User: The target is a Methanobrevibacter protein adenylyltransferase, possibly just one domain: MIHKTQLSKSKNSNKRKQIAIDFANSLNNPEIEKIILFGSVARGEDNKDSDIDILIVTFNVDDDLMIEDEIYGKTFDILLETGEYLSVKMIDSEHYKRHINFSFYKNIEKDGVLIG

The starting design is a 65-residue minibinder: QSSSEYKIYKALRKAHKDDLKGIAEEIIELKEKLREKGSEELEKAIRDLKRLAILLLRLSKYFFQ

Where do they meet?

Model: The binder's two helices cover a target helix bearing Y72, F76 and L80, along with nearby Y85. The target's acidic D51, E68, D69 and D77 border this greasy patch. All structures and outcomes here are computed, and none is measured.

User: Each round alters the incumbent, the best binder so far. What do the swaps R13->F and I23->L do in helix 1?

Model: The pair is computed to be unfavorable. R13 forms a salt bridge with the target's D51 and a hydrogen bond with S87, while F13 only leans against Y85. L23 grazes the target's F76, where I23 sits snugly. Either loss could be responsible.

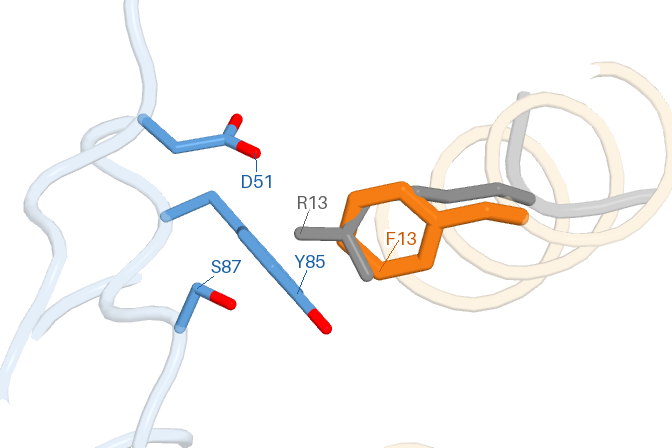
R13->F near the target's D51, Y85 and S87, with the old side chain gray, the new one orange and target residues blue. Here and below, any dashes link polar atoms that lie close in one sampled model; the text goes by what most predictions agree on, which may be fewer bonds.

User: What about A53->M, in helix 2?

Model: Computed binding goes down sharply. A53 lies against the target's F76, and with methionine the binder cannot be placed reliably. There is probably too little room for a long side chain.

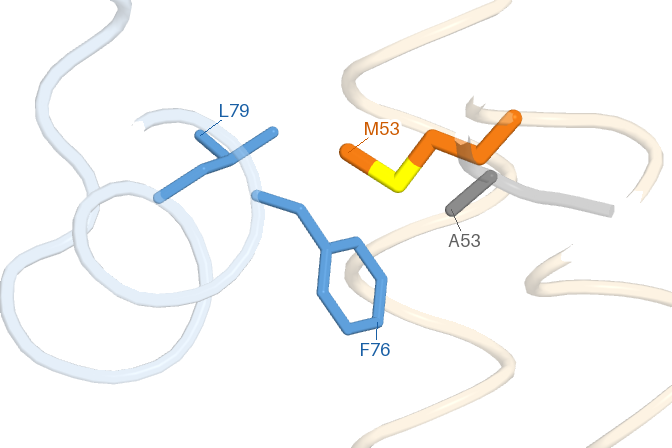
A53->M beside the target's F76 and L79.

User: And K31->M, in helix 1?

Model: It comes out far behind in the prediction. K31 only brushes the target's L80, yet the variant has no dependable binding position. So light a contact doesn't explain the drop.

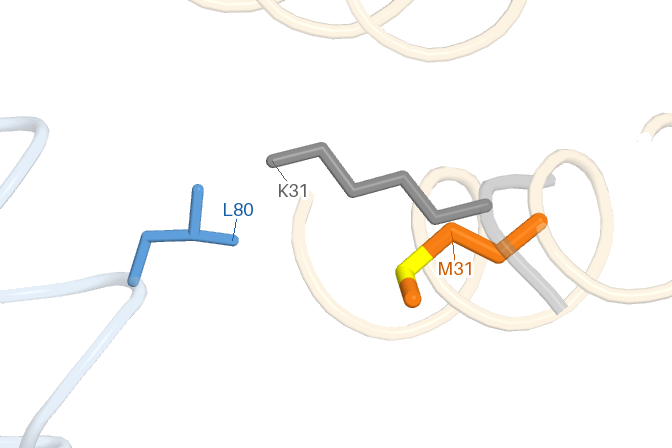
K31->M near the target's L80, with the variant overlaid on the earlier design's pose.

User: How do A24->L and S60->L fare, one in each helix?

Model: This is expected to be a much weaker binder. A24 nestles against the target's F76 and L80, and S60 skims Y72. With both leucines the docking becomes uncertain, perhaps through crowding at either spot.

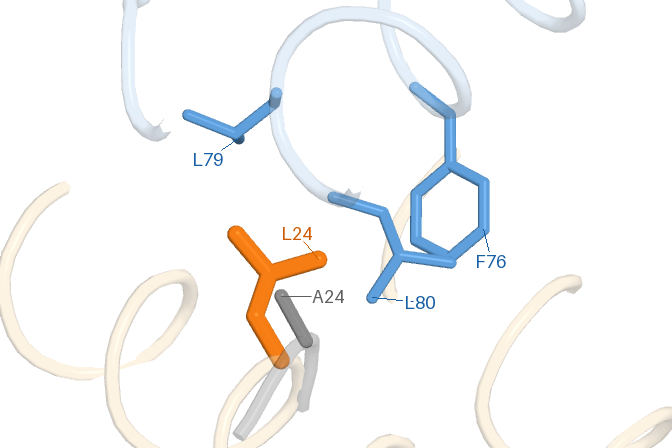
A24->L among the target's F76, L79 and L80.

User: What happens with A15->I and L57->F?

Model: Computed binding holds about level, so the incumbent stays. Position 15 makes no lasting contact with either residue. In helix 2, F57 keeps leucine's contacts with the target's Y72 and F76 and adds T75 and Y85. The binder's R13 also pairs with the target's D53, but the extra contacts bring no net gain.

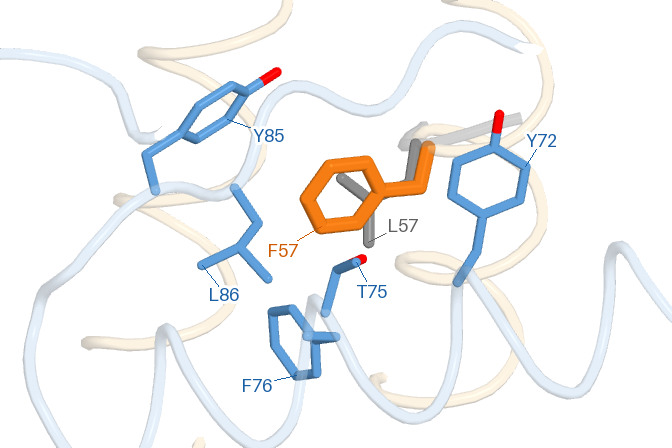
L57->F with the target's Y72, T75, F76, Y85 and L86.

User: And R13->T with L57->H?

Model: They come out behind in the prediction. Short, uncharged T13 gives up arginine's links to the target's D51 and S87. The more polar H57 retains the target's Y72 but loses F76. Both plausibly cost something, even though the binder's A24 picks up the target's L79.

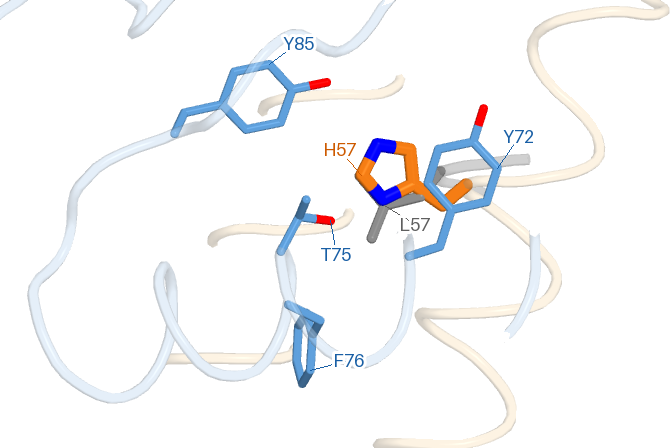
L57->H near the target's Y72, T75, F76 and Y85.

User: What about I27->V in helix 1, with F64->W in the tail?

Model: Computed binding goes up, and this becomes the incumbent. V27 touches the target's F76 and L80, as isoleucine does. F64 merely grazes the target's K89, whereas W64 spreads across F38, K89 and F104. Elsewhere, the binder's A24 shifts from L80 to L79, K21 eases off L79, and L57 leaves F76. Tryptophan's broad ring is a plausible cause of the gain, but neither swap is tested alone.

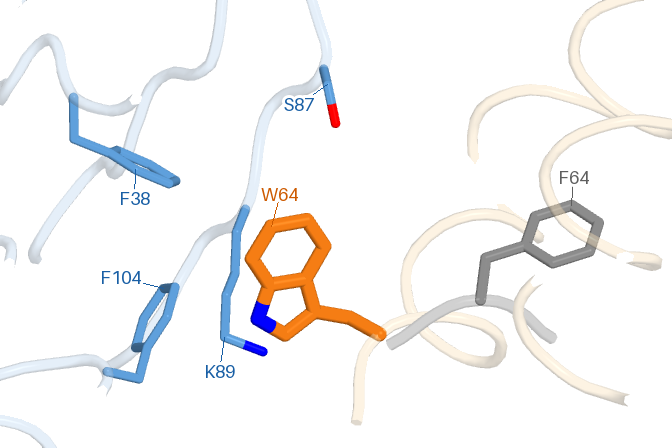
F64->W with the target's F38, S87, K89 and F104.

User: How does that design take K21->R and K31->E, both in helix 1?

Model: The combination is computed to be strongly unfavorable. The lysines only skim the target's L79 and L80, respectively, but the variant has no trustworthy placement. Both replacements of K31 accompany large drops, so that lysine may matter, perhaps for its charge near an acidic surface. R21 could also contribute here.

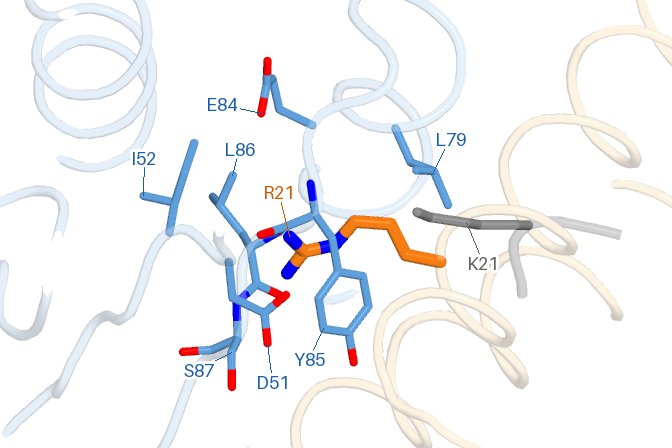
K21->R, overlaid on the earlier design's pose, with target residues including D51, L79, E84 and Y85.

User: And R58->Q with S60->G, in helix 2?

Model: A weaker binder is expected. Neutral Q58 still rests on the target's Y72 but loses arginine's salt bridges to E68 and D69. G60 drops serine's faint contacts with the target's Y72 and V88, and glycine may also loosen the helix. Their shares of the loss can't be separated.

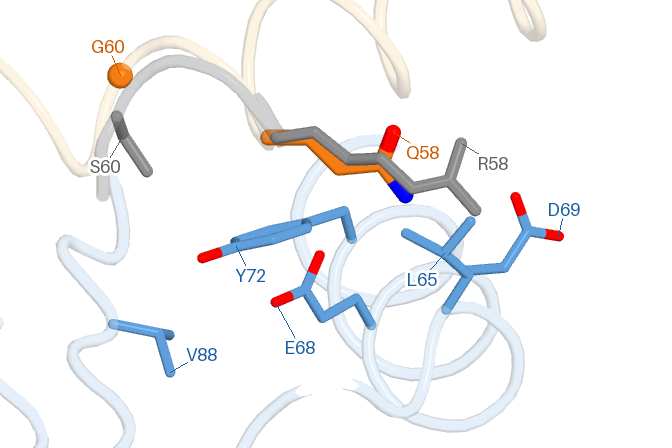
R58->Q and S60->G near the target's L65, E68, D69, Y72 and V88.

User: What does K61->Y do, late in helix 2?

Model: Computed binding falls steeply. K61's salt bridge with the target's E68 disappears. Y61 instead lies against the target's M90 and hydrogen-bonds to its backbone, while the binder's W64 loses K89. The new contacts apparently cannot replace the charge pair and the tail's fit.

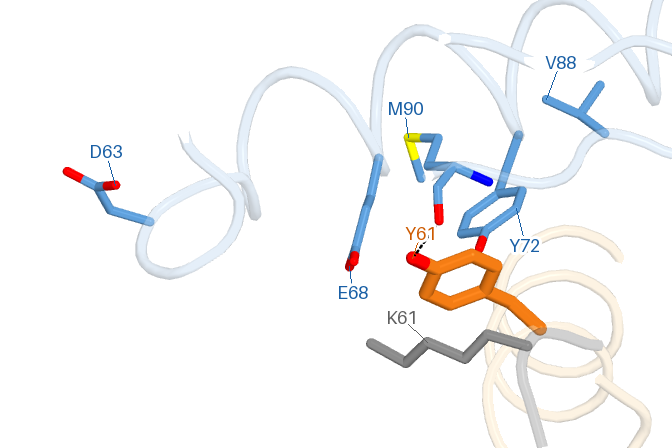
K61->Y with the target's D63, E68, Y72, V88 and M90.

User: What about V27->W with L57->W?

Model: The prediction puts them behind the incumbent. W27 meets the same target residues as valine, F76 and L80. W57 reaches beyond the target's Y72 to T75, F76, L79 and Y85. The binder also gains hydrogen bonds from H16 to Y85 and from W64's backbone to K89, and R58 settles against E68. These gains don't explain the decline, though either bulky ring might strain the fit.

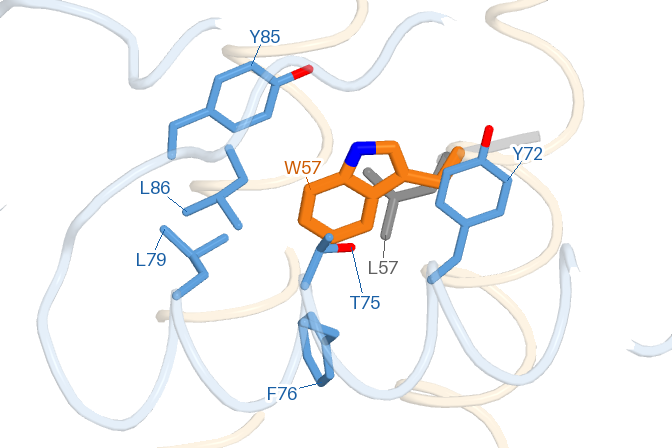
L57->W among the target's Y72, T75, F76, L79, Y85 and L86.

User: And L57->Y?

Model: It comes out ahead in the prediction and is the new incumbent. Here L57 touches only the target's Y72, while Y57 spans Y72, T75, F76 and Y85. Neighboring R58 gains a hydrogen bond to the backbone of the target's L65. Tyrosine seems to suit this aromatic patch. Phenylalanine reaches the same residues without a gain in its round, so the hydroxyl may matter, or the differences elsewhere in those designs may.

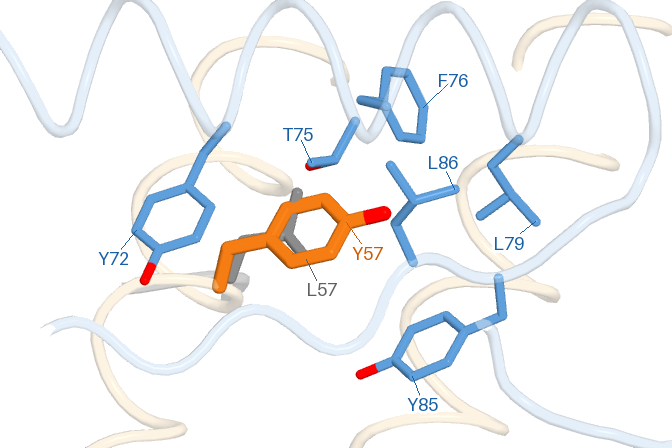
L57->Y among the target's Y72, T75, F76, L79, Y85 and L86.

User: How does I54->V fare, in helix 2?

Model: It is computed to be unfavorable. I54 covers the target's Y72 and G73, but V54 reaches only Y72, and the binder's W64 loses F104. Isoleucine's extra carbon probably fills the space over the glycine.

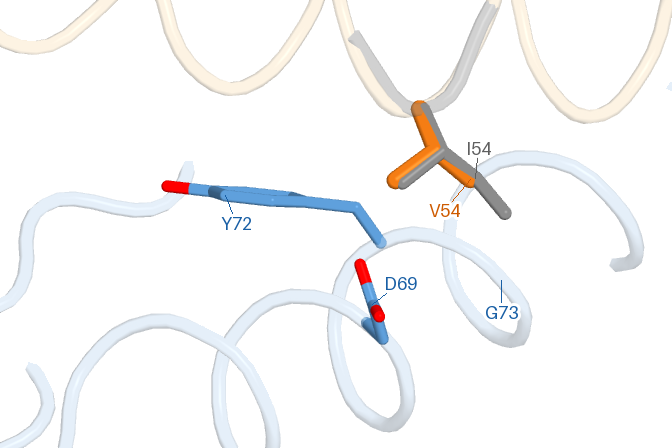
I54->V near the target's D69, Y72 and G73.

User: And S4->A, early in helix 1?

Model: Computed binding is essentially unchanged, and the swap isn't kept. Neither residue has a lasting contact with the target.

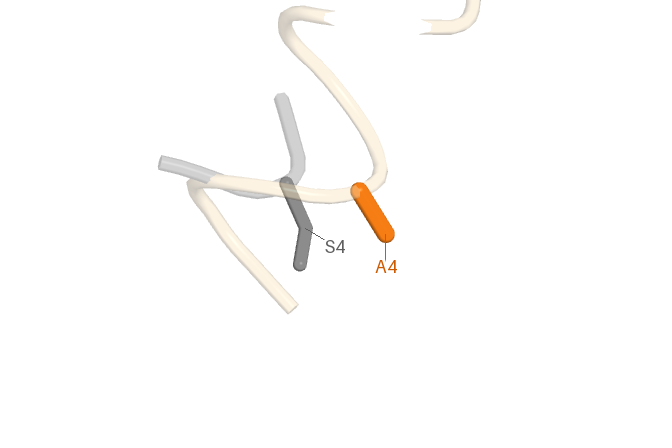
S4->A, with no target residue near enough to draw.

User: What does R58->W do?

Model: This is expected to be a weaker binder. W58 lies against the target's L65, E68 and Y72, but lacks arginine's salt bridges to E68 and D69 and its hydrogen bond to L65's backbone. Together with the glutamine round, this suggests that the position needs positive charge.

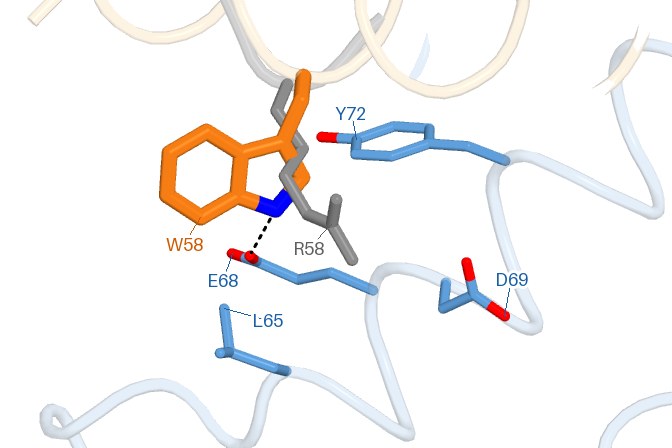
R58->W with the target's L65, E68, D69 and Y72.

User: And S3->P with R47->A?

Model: They come out about even in the prediction, leaving the incumbent in place. Neither position, in helix 1 and helix 2 respectively, steadily engages the target before or after.

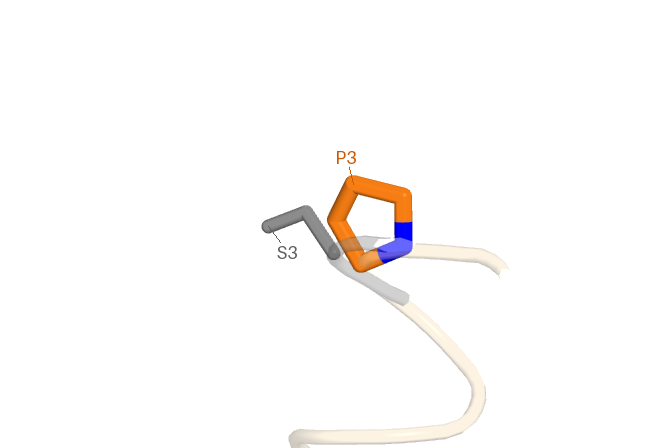
S3->P, with no target residue within drawing range.

User: Which design is best overall?

Model: The one carrying I27->V, L57->Y and F64->W, which is expected to be a much stronger binder than the start and has a confidently modelled interface: QSSSEYKIYKALRKAHKDDLKGIAEEVIELKEKLREKGSEELEKAIRDLKRLAILLYRLSKYFWQ

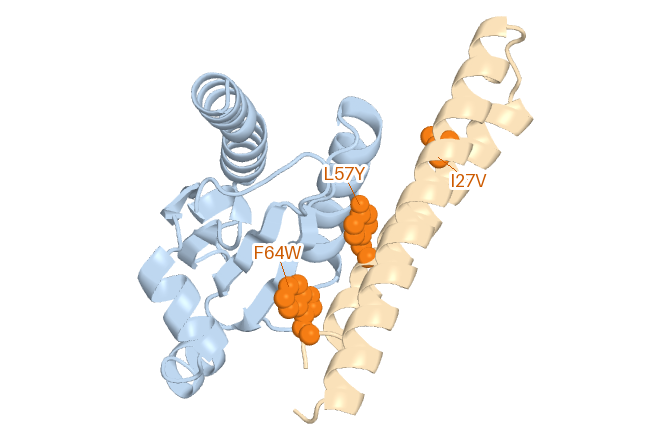
The final complex, with the target pale blue, the binder pale orange and side chains that differ from the start as orange spheres.

User: What does this target want from a binder?

Model: The predictions favor a closely fitted hydrophobic center. The binder's I23, A24, V27 and A53 surround the target's F76, I54 covers Y72 and G73, and L20 meets Y85. Tyrosine at 57 spans the aromatic patch, and tryptophan at 64 appears to extend the interface to the target's K89 and F104.

Around that center, they favor positive side chains facing the target's acids: R58 with E68 and D69, K61 with E68, and the unvaried K17 and K50 with D51 and D77.

They disfavor lengthening A53, shortening I54 and removing the charge at 58 or 61. Replacing K31 also looks risky, as does replacing R13 or adding bulk at 24 or 27, though those last changes appear only in paired swaps.